# Swap by swap: a minibinder for a bacterial metal-binding domain protein

The target is a bacterial mycothiol-dependent maleylpyruvate isomerase metal-binding domain-containing protein.

Target sequence: MQDSITKAELIEKMRAARAEWEALLAQIGPERLSEPGVTGDWSVKDIVAHIGFWERSVLDGLRTGERGLQGEVDEINERVFHANRDRPLDEVLAEEREIYRQLLEAIEALPEDALAAPDRLAWTGGRPVWVLVAGNTYWHYPEHAESIRAWLARK

Starting binder: MSARVFILIKRFLRASDGDYTEEAFQEFLRSQGVDDEEFLREAREFFEFMRELYGDELGFLLN

This is the structural model for those sequences.
């Protein structure tokens, strides 16, 4: 059985994974951030928009009790990709950084016992809040980092 | 460590045709060259944790 996580441990994991993510992005020349083909048709910019969407869904759940998710995950991801593909790079990057900042702030404001409350509301699907946070932050960035590193290694 | 297991779980779910059993997951890990016994033990425990939380909705992990 997974050990419960404290708020301090959750925040530490979020910050550590975020630092690694940002360091990776900083290694990429700005002219390549919109280059398609990192994973499927997606660029690094598209991945950032995708991460931002899922972070925002958790933030909305915390703030309002609704994630606003409609349809299956693949359908949602496809819709997000097309909605953001033509947005300016700097706008996508800045928006995602702000969403992350607000999510971290929202977690810091939560009562300690709210992280593990498995009976918390329809928006979590009956899962602990910390699982949703982890799955959309420090478990999520490394997956896409793997794709980006593989792409950077190609000729 | 948990991030690495989570990545492998998501790969397994994508590669599977709906056979989300513990046995199928362990076979998948071995097919990926994972042979560290401590890692395999942690992966089994984490996968079972996710199965308990998600039940038939494990596919929701595929964001």
């Amino acid at each position: 059985m997974q050990d419960s996580i404290t708020k301090a441990e959750l925040i530490e994991k979020m910050r550590a994974a975020r630092a690694e993510w940002e360091a990776l992005l900083a290694q990429i020349g700005p002219e390549r951030l919109s280059e398609p083909g990192v994973t499927g048709d997606w660029s690094v910019k598209d991945i950032v928009a995708h991460i931002g969407f899922w972070e925002r869904s958790v933030l909305d759940g915390l703030r309002t009790g609704e994630r606003g998710l409609q349809g299956e995950v693949d359908e949602i991801n496809e819709r997000v990709f097309h909605a953001n593909r033509d947005r300016p790079l700097d706008e996508v990057l800045a928006e995602e950084r702000e969403i992350y900042r607000q999510l971290l702030e929202a977690i810091e404001a939560l009562p300690e016992d709210a992280l593990a409350a498995p009976d918390r509301l329809a928006w979590t699907g009956g899962r602990p809040v910390w699982v949703l946070v982890a799955g959309n932050t420090y478990w999520h960035y490394p997956e896409h980092a793997e794709s980006i590193r593989a792409w950077l290694a190609r000729k | 460590m948990s991030a690495r297991v989570f990545i492998l779980i998501k790969r397994f779910l994508r590669a599977s045709d709906g056979d989300y059993t513990e046995e199928a997951f362990q076979e998948f890990l071995r097919s990926q060259g994972v042979d560290d016994e401590e890692f395999l033990r942690e992966a089994r425990e984490f996968f079972e944790f996710m199965r308990e939380l998600y039940g038939d909705e494990l596919g929701f992990l595929l964001n």

Every structure and outcome here is a computer prediction, and none has been confirmed by experiment.

## Y54→F, E57→R and F60→V

Together, the Y54→F, E57→R and F60→V swaps are predicted to be roughly neutral for binding. All three sit near the target's R127. Reversing the charge at binder position 57 replaces a salt bridge to that arginine with a hydrogen bond to the backbone of target G125. The binder's F54 stays against R127 and also reaches target V131, while V60 makes a backbone hydrogen bond to R127. Gains and losses may cancel, and the starting design remains the running best.

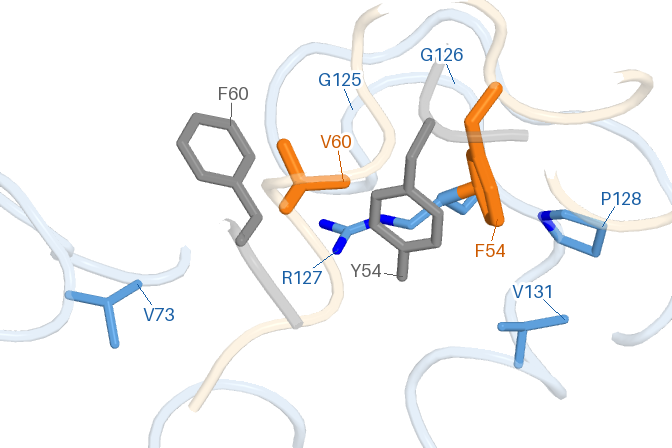
Y54→F and F60→V near target R127 and V131, with old side chains in gray, new ones in orange and target residues in blue. The close-ups each come from a single predicted structure, whose polar contacts are dashed; the discussion ignores those that don't recur across predictions.

## K10→Y

Incorporating K10→Y is expected to reduce affinity sharply. K10, in the binder's first helix, lies against the target's E143 and forms a salt bridge with it. Tyrosine is bulky and uncharged, so losing that pairing is a plausible cause, though the mutant cannot be placed reliably enough to read its contacts. The lysine stays.

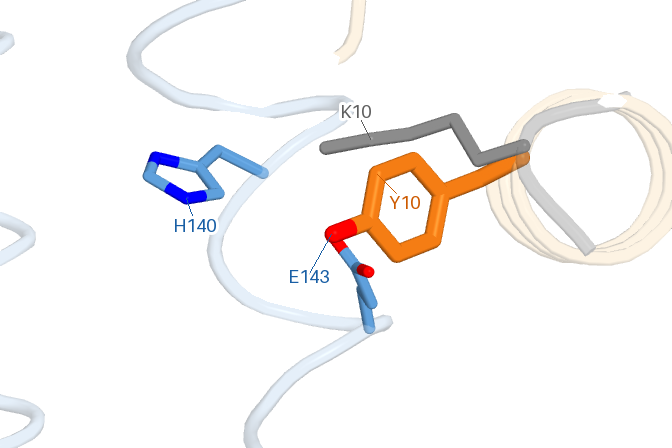
K10→Y laid onto the earlier design's pose, beside target H140 and E143.

## F6→Y

The F6→Y mutant's predicted affinity is higher than that of the running best. Either ring at this first-helix position rests against the target's W139. The difference appears nearby, where the binder's M1 now touches W139 and makes a backbone hydrogen bond to it. The added hydroxyl has no evident partner, so it may act by subtly shifting how the helix sits. Y6 is carried forward.

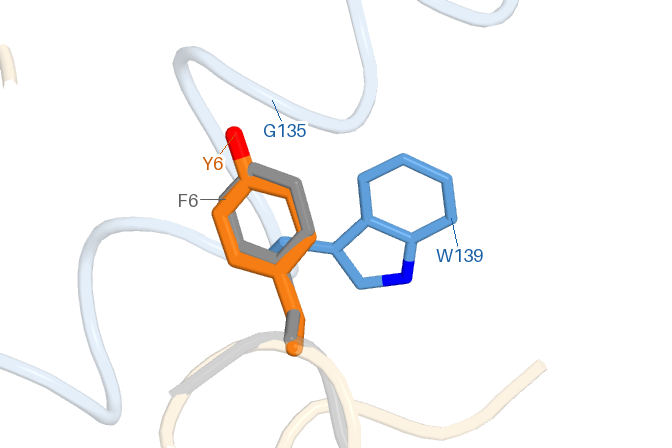
F6→Y beside target G135 and W139.

## K10→H, L53→Y and E57→D

When introduced into this binder, K10→H, L53→Y and E57→D have little net effect on modelled binding. Histidine gives up the salt bridge to target E143 but still hydrogen-bonds to it, which may preserve much of what lysine offers. In the binder's third helix, Y53 leaves the target's R127, P128 and V131 for its D3. Binder D57 trades the salt bridge with R127 for a backbone hydrogen bond. None of these swaps is kept.

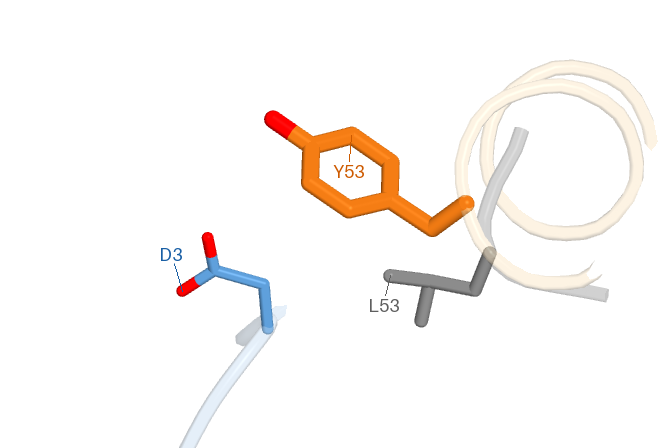
L53→Y near target D3, with the old binder laid onto the new pose.

## S2→A, R11→K and F46→Y

If S2→A, R11→K and F46→Y are made, binding is predicted to be much poorer. The swapped residues' contacts hardly explain it: A2 still grazes target W139, K11 retains the salt bridge to target E146, and Y46 still leans on W139. The binder's M1 does lose its hold on that tryptophan, but no single swap can be blamed. The running best is unchanged.

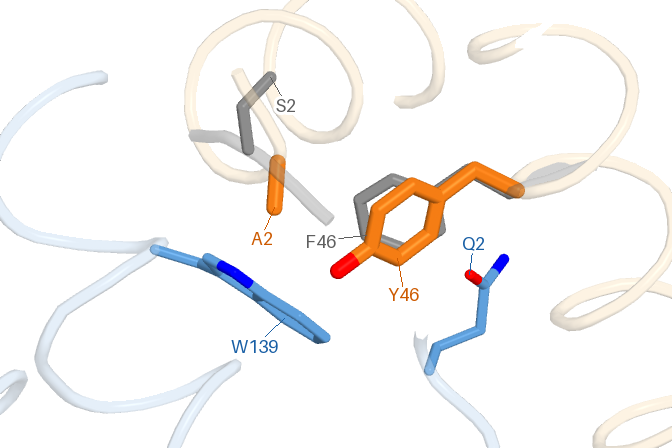
F46→Y and S2→A near target Q2 and W139.

## S2→E, E52→M and G59→K

Compared with the running best, the mutant carrying S2→E, E52→M and G59→K is computed to bind better. Where serine only brushes target W139, the longer glutamate lies against it, hydrogen-bonds to it and forms a salt bridge with target K13. The binder's M1 and A3 lose their contacts with W139, while its third helix picks up the target's M1 and D3.

Binder position 52 has no lasting contact before or after, and position 59 only skims target V73. E2 is therefore the likeliest contributor, though it is not tested alone. All three swaps are carried forward.

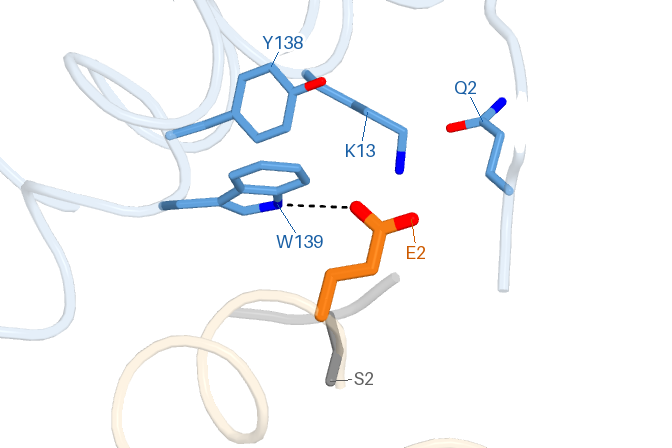
S2→E among target Q2, K13, Y138 and W139.

## K10→V

The K10→V swap badly hurts predicted binding. Valine still touches the target's E143, but its short hydrocarbon side chain cannot form a salt bridge. Farther away, the binder's N63 loses contacts with target G135 and H140. Touching the glutamate is apparently not enough without a charged or polar bond to it, and K10 stays.

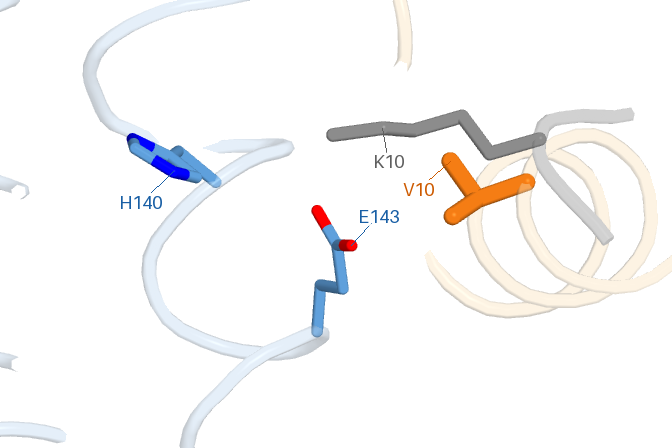
K10→V beside target H140 and E143.

## L62→I

Incorporating L62→I is expected to reduce affinity. In the binder's terminal loop, leucine lightly brushes target V73 and N77, whereas isoleucine brushes only V73. The neighboring binder residue, N63, loses its hydrogen bond to the backbone of target G135. Isoleucine branches closer to the main chain and may nudge the tail out of position. The swap is dropped.

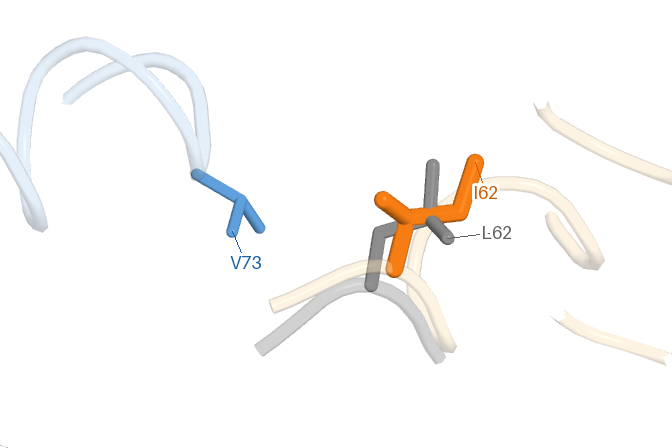
L62→I near target V73.

## Y6→L, K10→N and E45→F

With Y6→L, K10→N and E45→F, modelled affinity is far lower than that of the running best. The swaps remove the ring that meets target W139, the charge that pairs with target E143, and the glutamate that hydrogen-bonds to the backbone of target M1. Any of these could matter, and the mutant's placement is too uncertain to show what replaces them. None is kept.

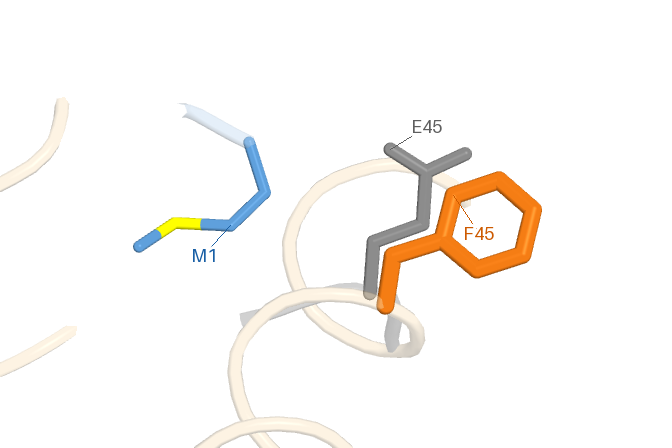
E45→F near target M1, with the mutant laid onto the earlier design's pose.

## K10→A

When introduced into this binder, K10→A severely impairs predicted binding. Alanine scarcely reaches the target's E143, and the salt bridge disappears. Because alanine is small and suits helices well, crowding or a weakened helix is an unlikely explanation. That points to the missing bond with E143, and the running best keeps its lysine.

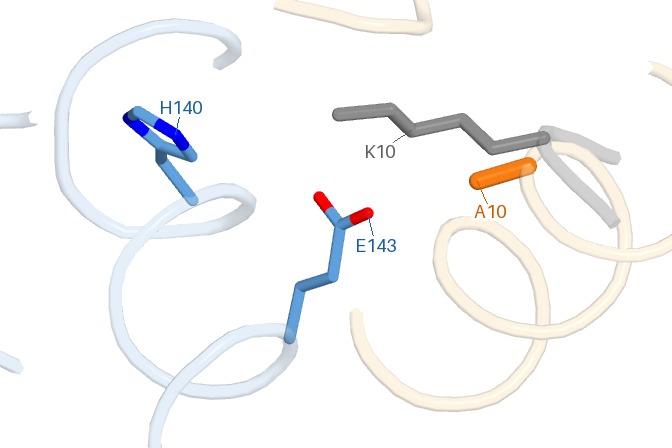
K10→A beside target H140 and E143.

## E2→D and E57→A

If E2→D and E57→A are made, binding is expected to be much poorer. Aspartate keeps the charge at binder position 2 but is one carbon shorter, and it no longer engages target K13 or W139. Alanine at binder position 57 loses the salt bridge to target R127. Earlier mutants give up that bridge at little net cost, so lost reach at position 2 is the stronger suspect, although the effects are not separated. Both glutamates stay.

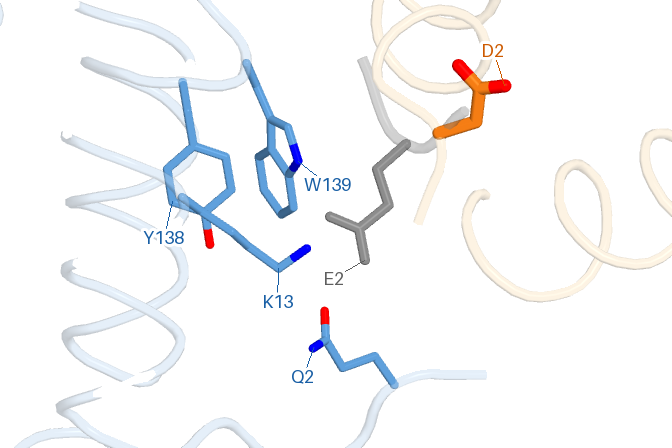
E2→D near target Q2, K13, Y138 and W139.

## F46→M and F60→E

Set against the running best, the mutant with F46→M and F60→E is predicted to bind better. Flexible, nonpolar methionine keeps the phenylalanine's contacts with target M1 and W139. In the binder's loop, E60 turns a glancing contact with target R127 into a salt bridge, a natural use of a position beside an arginine.

Elsewhere, the binder's Y6, M50 and L62 settle against target G135, V131 and V73, respectively. Either swap or both could account for the gain, and both are carried forward.

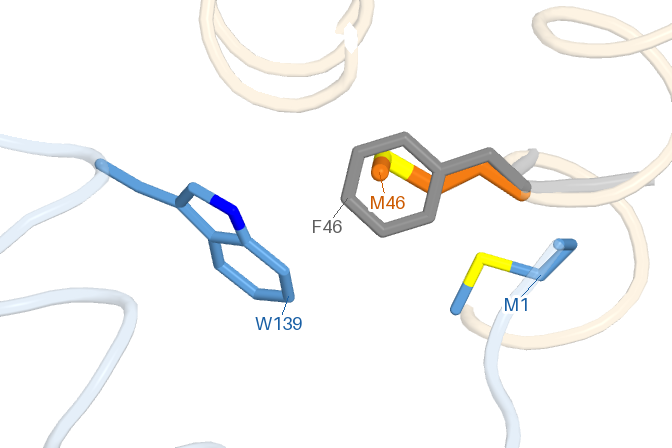
F46→M beside target M1 and W139.

## K10→I and L53→Y

The combined K10→I and L53→Y change greatly hurts computed binding. Isoleucine touches target E143 but cannot pair with its charge. Binder Y53 stays by target R127 and P128 while losing V131. L53→Y also appears in the roughly neutral mutant containing H10, and other nonpolar residues at position 10 fare badly alone, so suspicion falls mainly on isoleucine. Neither swap is kept.

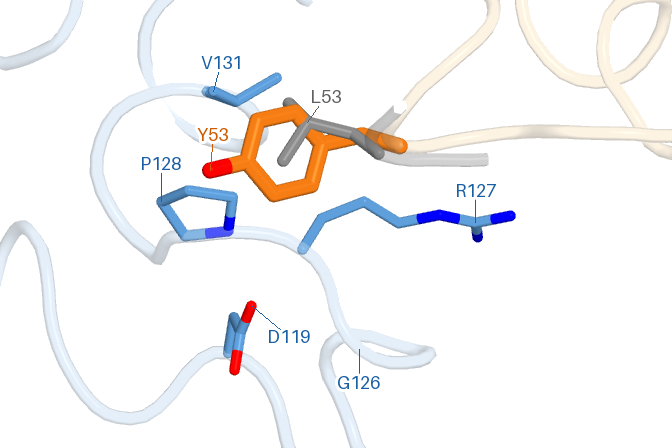
L53→Y near target R127, P128 and V131.

## E42→L, M46→R and E57→S

Incorporating E42→L, M46→R and E57→S is predicted to reduce affinity. Leucine cannot make the glutamate's hydrogen bond to the backbone of target M1. Arginine loses the methionine's contacts with target M1 and W139, perhaps because a charge suits that nonpolar patch poorly. Serine gives up the salt bridge to target R127. Each swap removes something, so the blame cannot be assigned, and the running best stands.

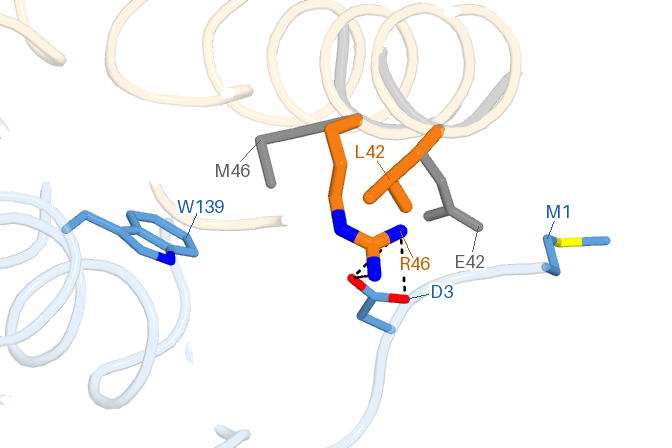
M46→R and E42→L near target M1, D3 and W139.

## E37→P

The E37→P mutant's modelled affinity is about the same as that of the running best. Neither residue makes a persistent contact with the target. Proline often disrupts helices, but this position lies near the beginning of the binder's third helix, where it may be easier to accommodate. The swap is not adopted.

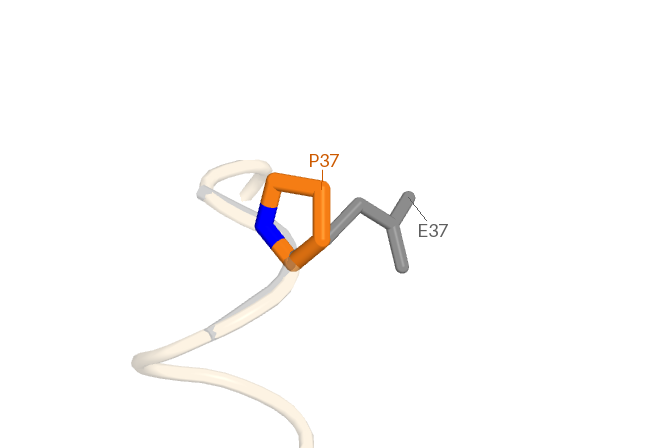
E37→P, with no target residue close enough to be drawn.

## E38→D

When introduced into this binder, E38→D has essentially no effect on predicted binding. This third-helix position does not engage the target with either side chain, so shortening it while keeping the charge presumably leaves the interface undisturbed. E38 stays.

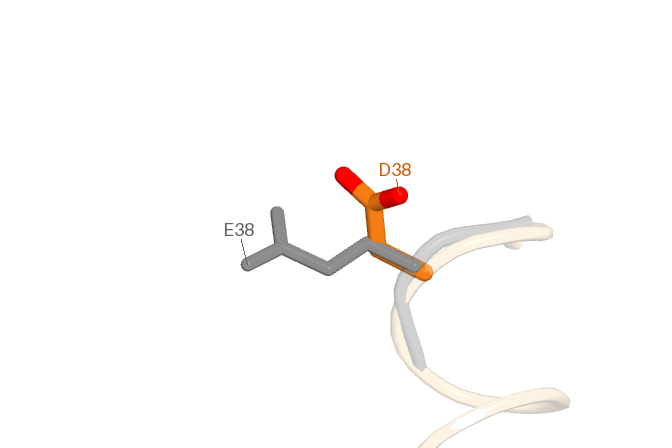
E38→D, with no target residue near enough to appear.

## The overall best design

The best design carries S2→E, F6→Y, F46→M, E52→M, G59→K and F60→E. It is predicted to bind far better than the starting binder, and its interface is modelled with confidence.

Final sequence: MEARVYILIKRFLRASDGDYTEEAFQEFLRSQGVDDEEFLREAREMFEFMRMLYGDELKELLN

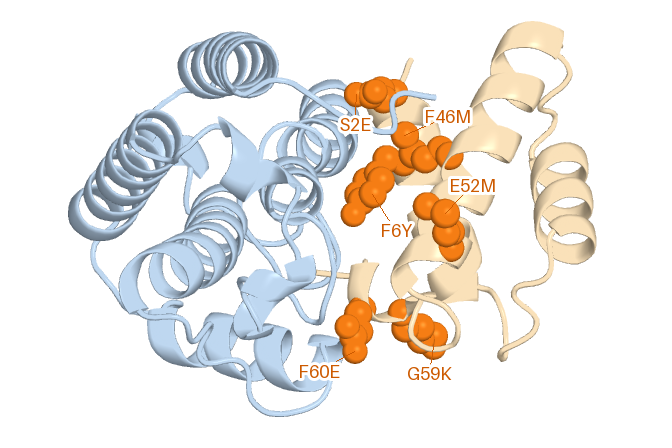
The whole final complex, with the target in pale blue, the binder in pale orange and side chains that differ from the start as orange spheres.

## What this target wants from a binder

The predictions favor a largely nonpolar center around the target's W139 and V131. The binder's Y6, M46 and M50 meet the tryptophan, while its F49, M50 and L53 cover the valine. Tyrosine outperforms phenylalanine at binder position 6. At position 46, methionine or phenylalanine fits, whereas tyrosine and arginine appear only in poorer mutants with several swaps.

Around that center, the predictions favor long side chains that complement the target's charges. The clearest case is binder K10 opposite target E143, accompanied by binder R14 and R11 pairing with target E143 and E146. Histidine may be tolerated at position 10, but tyrosine, valine and alanine are each very costly, as are the combinations containing asparagine or isoleucine. Glutamate at binder position 2 reaches target K13 and W139 where aspartate does not. Glutamates at binder positions 57 and 60 pair with target R127, though the bridge from 57 seems replaceable in some combinations.

At the edges, the binder's E42 and E45 hydrogen-bond to the backbone of target M1, and its N63 makes polar contacts with target G135, N136 and H140. Leucine is favored over isoleucine at neighboring binder position 62. Overall, the predictions argue against removing the polar partner of target E143, shortening side chains that must reach a charge, or expecting gains from binder positions such as 37 and 38 that do not engage the target.